Designing a minibinder against a lactose/cellobiose-specific IIA subunit

A helical surface that mixes greasy side chains with charged and polar ones poses a chemical problem: a binder must cover the nonpolar groups while repaying the polar ones for any water they lose. The target here, the lactose/cellobiose-specific IIA subunit of a phosphotransferase (PTS) system from Clostridia, presented such a surface.

Target sequence: MNKENLEECIFSVIGYSGMAKYYASEAIKSAKNGDFKEADEHLKKSDDEFSKAQDAEAALAKIGDKKSKECGELILIHSQDHFMGTITYRELAKEMVDMCRKYSDMEKNLVERIEKLEKEK

Starting binder, 92 residues: SKDLDKMSDDELVKEAKKEIDKAEKGGKISVEKIKENAKKLKPSENSLKGIETIAKLAEIAVLFGDWSSFKLMLEYANREDIKIMIKILKAQ

Predicted complex (target, then binder):
């Protein structure tokens, strides 16, 4: 395996992790606006991109010889930073979407009860 | 002609750094433009997989406003990759 294939794999980890993080961020934005169908669609796109990041990460692990490659330790560490950061970000994003959904459900129930009382006068 | 193909490796690196600075500071390049520029690039034996990866890193740089990964890629880029990096960042 030549150096360029390994570096392509490393940069693929960074790219797919970045897109997964982007879609997770878009899911939060959608949830904050009450668009939960759109939020769930974005989380699905985030899952799809992250799956590709995991495949690239697995390919790196299979190569097995990280220290002797000409890619350098810094770029490998940088890719792992992005990968691990994206894991954390996605877990928080999922929790934030859930919190927005619960808040929206509670608000909707309260508004409906208030409207019913106002009609009954 | 008197373009990227005639530049030395050092000149290509300098030109790429200029385009990155312009994209980072000027903010004129968009994700849509990057995708458009990538579509116009013809595959080469050394660059086909590089075009897609290079474009994706440019896209996330625009989306997050953080060019550090794209700049780092330049240190590992071969001559054809550097040309792709320059062409992908061309604004309107």
């Amino acid at each position: 395996m030549n150096k360029e294939n390994l570096e392509e794999c490393i940069f693929s980890v960074i790219g797919y992790s970045g897109m997964a993080k982007y879609y997770a961020s878009e899911a939060i934005k959608s949830a904050k606006n009450g668009d939960f169908k759109e939020a769930d669609e974005h989380l699905k796109k985030s899952d799809d991109e992250f799956s590709k990041a995991q495949d690239a990460e697995a390919a790196l692990a299979k190569i097995g010889d990280k220290k002797s490659k000409e890619c350098g330790e810094l770029i490998l560490i940088h890719s792992q930073d992005h990968f691990m950061g994206t894991i954390t970000y996605r877990e928080l994003a999922k929790e934030m979407v859930d919190m927005c959904r619960k808040y929206s459900d509670m608000e909707k129930n309260l508004v409906e009860r208030i409207e019913k009382l106002e009609k009954e006068k | 002609s008197k373009d990227l193909d005639k530049m030395s490796d050092d000149e290509l690196v300098k030109e790429a750094k200029k385009e990155i600075d312009k994209a980072e500071k000027g903010g004129k390049i968009s994700v849509e433009k990057i995708k458009e520029n990538a579509k116009k690039l013809k595959p080469s034996e050394n660059s086909l997989k590089g075009i897609e990866t290079i474009a994706k890193l440019a896209e996330i740089a625009v989306l997050f406003g953080d060019w550090s990964s794209f700049k780092l890629m330049l240190e590992y880029a071969n001559r054809e990759d550097i040309k792709i990096m320059i062409k992908i960042l061309k604004a309107q």

Each mutant was compared with the parent sequence, meaning the best design up to that point. All structures, and all gains, losses and ties, were computed rather than measured. The starting binder could not be placed on the target with confidence, so its contacts were unknown.

1. The change p.Tyr76Lys replaced an aromatic ring in binder helix 4 with a flexible, positively charged side chain. Tyr76 had no assignable target partners. The mutant ranked about level with the parent sequence, which was retained. Its placement was also uncertain, leaving no contacts to interpret.

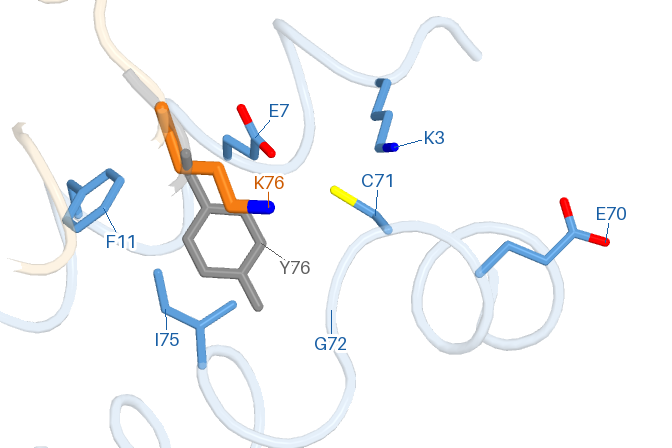
The change p.Tyr76Lys, with the old side chain in gray, the new one in orange, and target residues including Glu7, Phe11 and Ile75 in blue. Here and below, any dashes link polar atoms that lie close in one sampled model; the description keeps to bonds found in a majority of the models.

2. In binder helix 3, p.Phe64Trp enlarged an aromatic residue whose contacts were unknown. The change was predicted to be neutral and was not kept. The larger indole ring still left the binder without a well-defined position on the target.

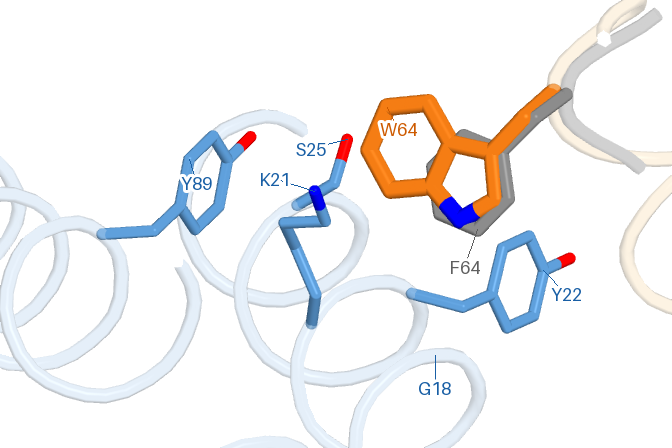
The change p.Phe64Trp, shown with target Gly18, Lys21, Tyr22, Ser25 and Tyr89.

3. With p.Ser68Leu, a small polar residue in binder helix 4, again without known partners, became a branched hydrophobic one. This mutant ranked lower and was set aside. No reliable arrangement of the complex emerged to explain the loss.

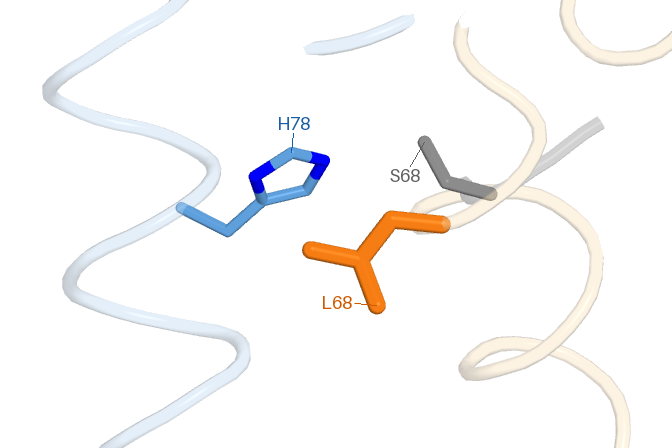
The change p.Ser68Leu, shown with target His78.

4. The change p.Tyr76Asn put a short amide in place of the binder tyrosine, whose contacts remained undefined. Predicted affinity stayed about the same, and the parent sequence stood. Asn76 was modelled against target Ile75, but that contact brought no evident advantage.

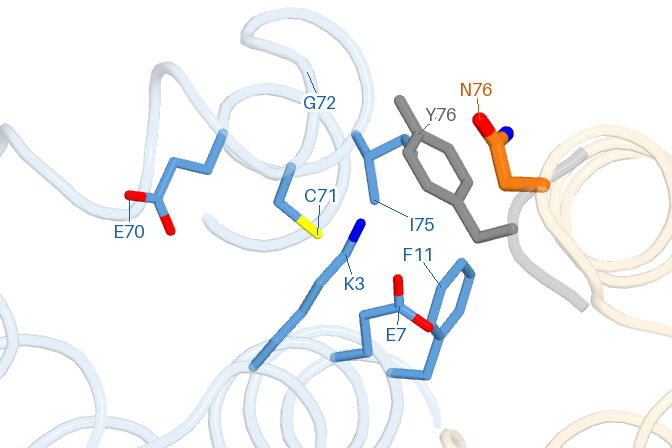
The change p.Tyr76Asn, with target residues including Glu7, Phe11 and Ile75.

5. In binder helix 3, p.Leu57Trp exchanged a leucine with no established contacts for the largest aromatic side chain. The mutant was predicted to bind more weakly, so leucine stayed. The indole may have been too bulky, although without a dependable complex this was only a guess.

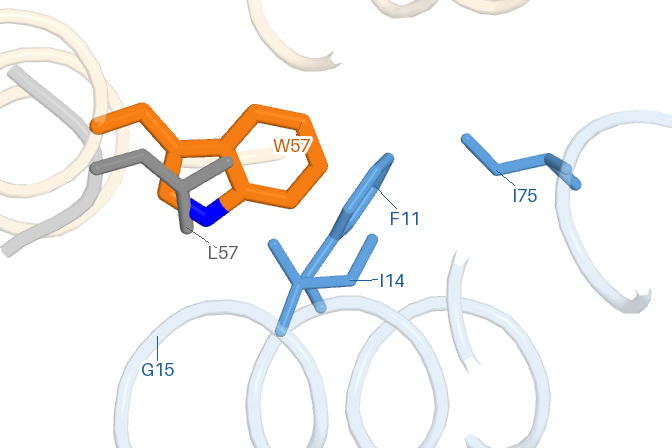
The change p.Leu57Trp, shown with target Phe11, Ile14, Gly15 and Ile75.

6. The change p.Tyr76Leu made binder position 76 aliphatic; the tyrosine's partners were still unknown. The ranking was essentially unchanged, and tyrosine was retained. Leu76 lay against target Glu7, Phe11 and Ile75. Lysine, asparagine and leucine had all tied with tyrosine, suggesting that this position was not what limited the starting binder.

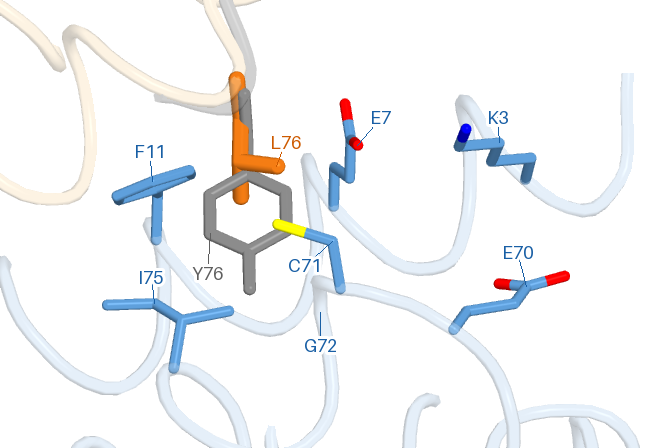
The change p.Tyr76Leu, with Glu7, Phe11 and Ile75 among the target residues drawn.

7. In a binder loop, p.Asn78Tyr swapped a small amide of undetermined contacts for a phenol ring. The change was predicted to be deleterious and was dropped. The mutant had no trustworthy placement either, so the cause remained unclear.

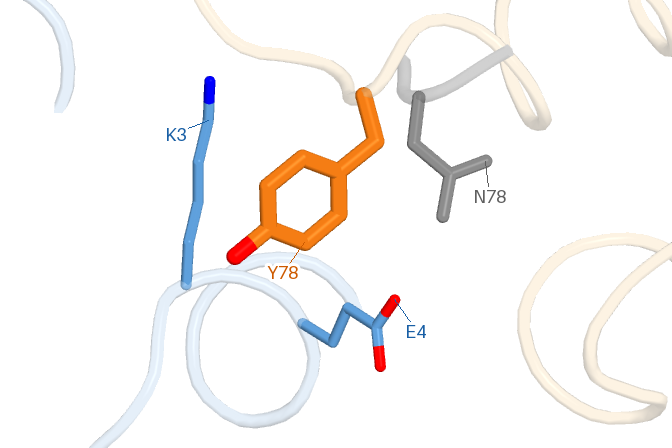
The change p.Asn78Tyr, shown with target Lys3 and Glu4.

8. The change p.Gly50Ser added a small hydroxyl-bearing side chain to the binder loop before helix 3, where no contacts could be assigned to the glycine. Predicted affinity rose sharply, and this mutant became the parent sequence. The binder now had a defined position, with Ser50 hydrogen-bonding to target Glu8 through both backbone and side chain. A carboxylate readily accepts bonds from a neighbouring backbone amide and hydroxyl, so this pairing probably anchored the loop. Replacing glycine may also have reduced the loop's flexibility.

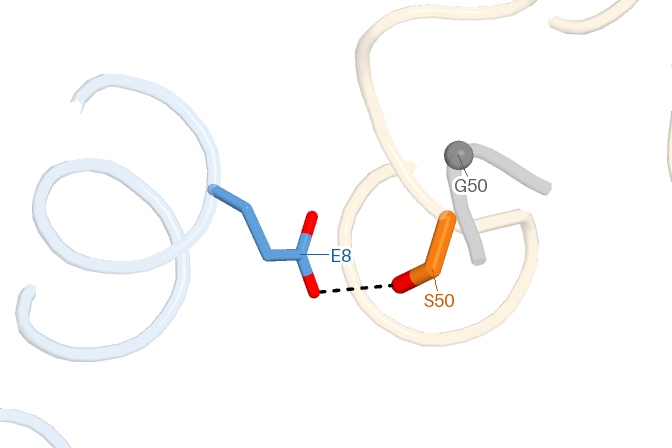
The change p.Gly50Ser, shown with target Glu8.

9. In the new parent sequence, binder Leu57 rested against target Phe11, and p.Leu57Tyr replaced it with a longer, rigid side chain. The mutant was predicted to bind far worse and was rejected. It could no longer be placed reliably on the target. Together with the tryptophan result, this suggested that the space beside Phe11 suited leucine but could not hold a large aromatic ring.

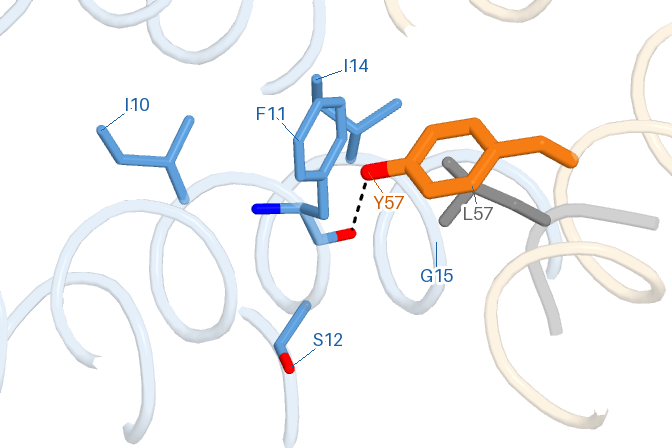
The change p.Leu57Tyr, with target residues including Phe11, Ile14 and Gly15.

10. The change p.Lys49Phe removed the charge from a binder loop residue that formed a salt bridge with target Glu7 and touched Phe11. The mutant was predicted to bind more tightly and became the parent sequence, carrying Ser50 with it. Phe49 lay against target Glu7, Glu8 and Phe11. Nearby, binder Leu48 left target Glu4, met Glu7 and gained a backbone hydrogen bond to Asn5, while binder Leu57 reached target Ile14. Target His78 lost its hydrogen bond with binder Ser69 and its contact with binder Leu72. Covering Phe11 and the glutamates' methylene groups was plausibly worth more than the salt bridge, though the surrounding shifts may have contributed.

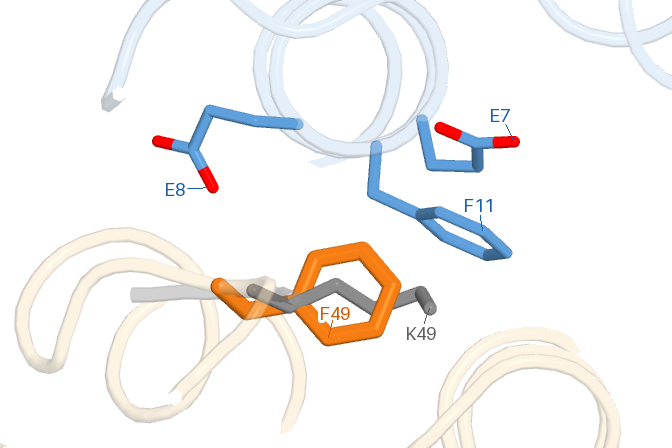
The change p.Lys49Phe, shown with target Glu7, Glu8 and Phe11.

11. Binder loop residue Glu45 only grazed target Met1, and p.Glu45Lys reversed its charge. The mutant ranked alongside the parent sequence and was not adopted. Lys45 made no persistent contact with the target, which probably explained why the sign of the charge mattered so little.

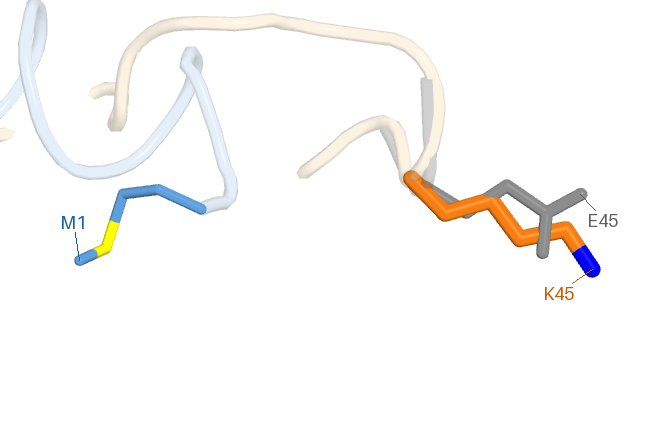
The change p.Glu45Lys, shown with target Met1.

12. The change p.Glu45Trp put a large ring at the same position, where glutamate had brushed target Met1. It was predicted to be neutral, and glutamate remained. Trp45 found no lasting partner either, so the position appeared to lie outside the working interface.

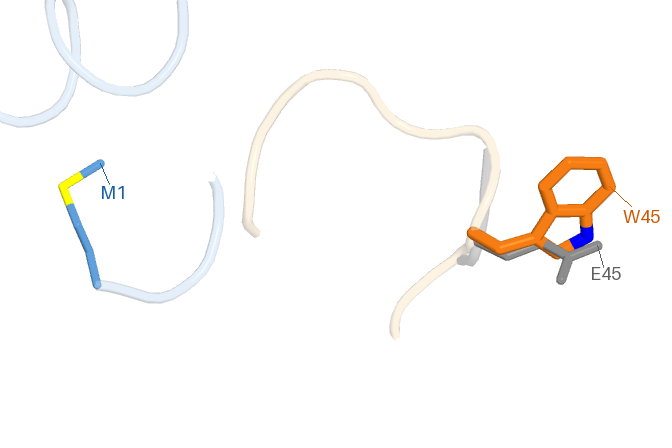
The change p.Glu45Trp, shown with target Met1.

13. In binder helix 4, Leu72 sat against target Phe11 and Ile75, and p.Leu72Phe made it aromatic. Predicted affinity fell, and the change was discarded. Phe72 touched the same two residues, so the contacts alone did not explain the decline. The larger, flat ring may have fitted the space less comfortably.

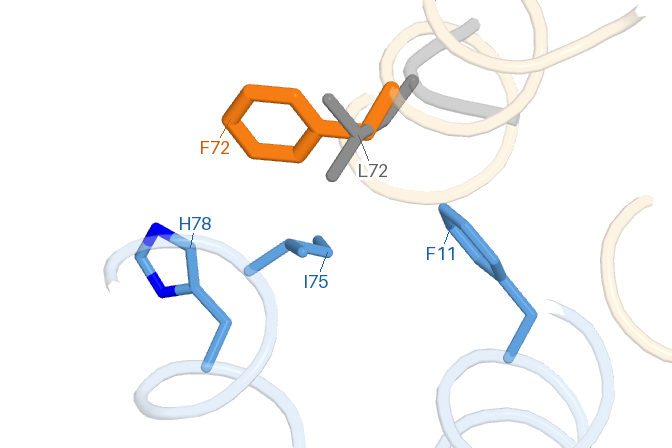
The change p.Leu72Phe, shown with target Phe11, Ile75 and His78.

14. The change p.Leu72Gly removed the same binder side chain from its place against target Phe11 and Ile75. The mutant was predicted to bind about as well as the parent sequence, which was kept. Gly72 retained only a glancing contact with Phe11. Leucine's packing was apparently dispensable, and extra bulk here seemed more costly than an empty space.

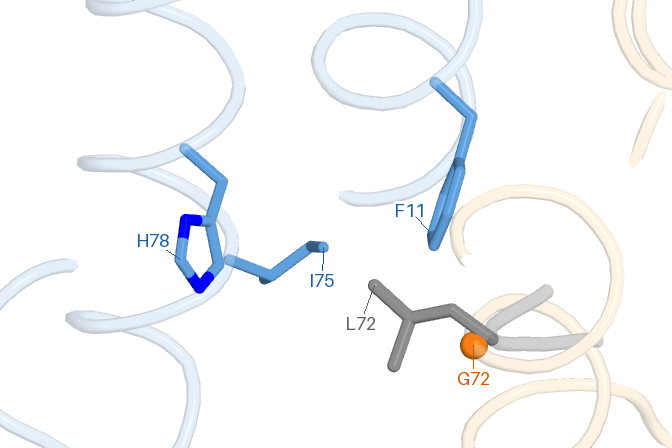
The change p.Leu72Gly, shown with target Phe11, Ile75 and His78.

15. Also in binder helix 4, p.Ser69Asp introduced a carboxylate where serine made only marginal contact with target Phe11, Ile14 and His82. This mutant ranked higher and became the parent sequence, retaining Phe49 and Ser50. Asp69 pressed against target Ile14 and hydrogen-bonded to both His78 and His82, while binder Leu57 lost its contact with Ile14. The longer side chain, with two acceptor oxygens, probably engaged the histidine pair in a way that serine could not.

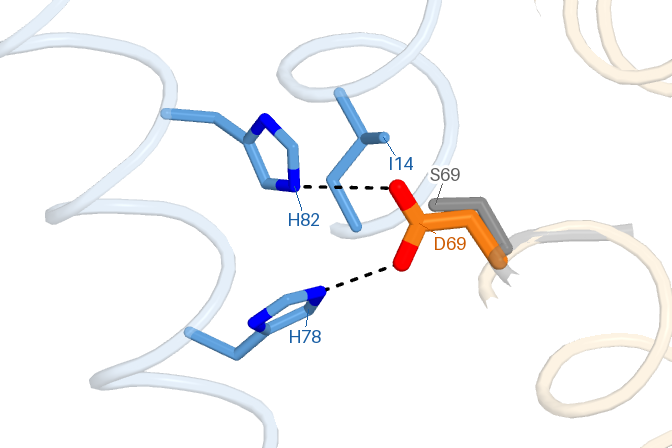
The change p.Ser69Asp, shown with target Ile14, His78 and His82.

16. Binder Ile60, in helix 3, covered target Ile14, Gly18 and Met19, and p.Ile60Val shortened it by one carbon. Predicted affinity held roughly steady, and isoleucine stayed. Val60 still met Gly18 and Met19 but no longer reached Ile14, suggesting that this last contact contributed little.

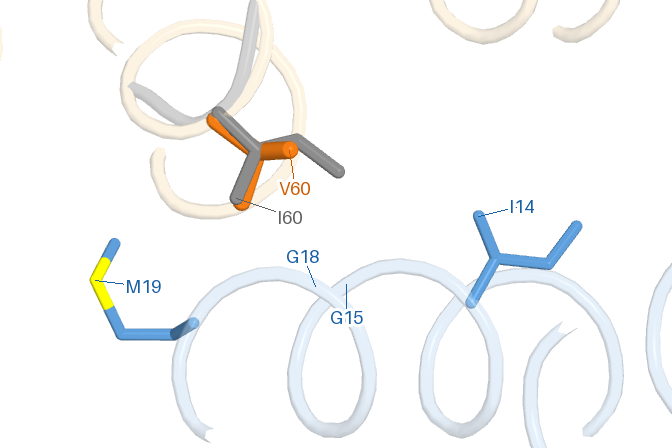
The change p.Ile60Val, shown with target Ile14, Gly15, Gly18 and Met19.

17. The change p.Phe64Tyr added a hydroxyl to the binder ring that lay against target Gly18, Lys21 and Tyr22. The mutant ranked about the same and was not carried forward. Tyr64 stayed against Gly18 and Tyr22 and hydrogen-bonded to their backbone, but lost the Lys21 contact. The new bonds may only have repaid that loss and the cost of stripping water from the hydroxyl.

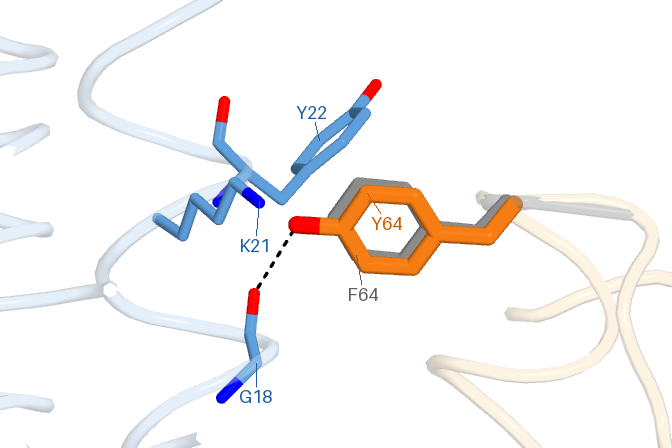
The change p.Phe64Tyr, shown with target Gly18, Lys21 and Tyr22.

The best design overall was mutant 15, which combined p.Lys49Phe, p.Gly50Ser and p.Ser69Asp. It ranked far higher than the starting binder, and its interface was modelled with confidence.

Final sequence: SKDLDKMSDDELVKEAKKEIDKAEKGGKISVEKIKENAKKLKPSENSLFSIETIAKLAEIAVLFGDWSDFKLMLEYANREDIKIMIKILKAQ

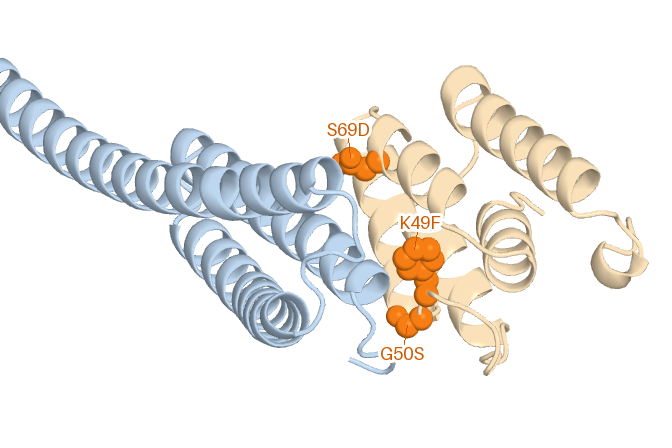
The whole final complex, with the target in pale blue, the binder in pale orange and the side chains that differ from the start as orange spheres.

The predictions favored a hydrophobic cluster around target Phe11, flanked by polar anchors. Binder Phe49, Thr53, Leu57, Leu72, Met73 and Tyr76 all met that ring. At binder position 49 an aromatic side chain was preferred to lysine, whereas position 57 favored leucine over large rings. One anchor was a small hydrogen-bond donor, Ser50, facing target Glu8; the other was a carboxylate, Asp69, facing target His78 and His82.

Further along the target helix, Gly18, Met19 and Tyr22 were covered by a branched aliphatic residue at binder position 60, by Leu63, and by phenylalanine or tyrosine at 64. Other modelled contacts went untested, including backbone hydrogen bonds from the binder loop to target Lys3 and Asn5, hydrogen bonds from binder Glu52 to target Tyr16 and from binder Thr53 to target Glu8 and Ser12, and a salt bridge between binder Lys56 and target Glu49.

The predictions argued against aromatic bulk at binder positions 57 and 72 and, in the starting background, against Leu68 and Tyr78. Changing peripheral position 45 offered nothing. Overall, they favored covering Phe11 without crowding it and giving the neighbouring glutamate and histidines matched hydrogen-bonding partners.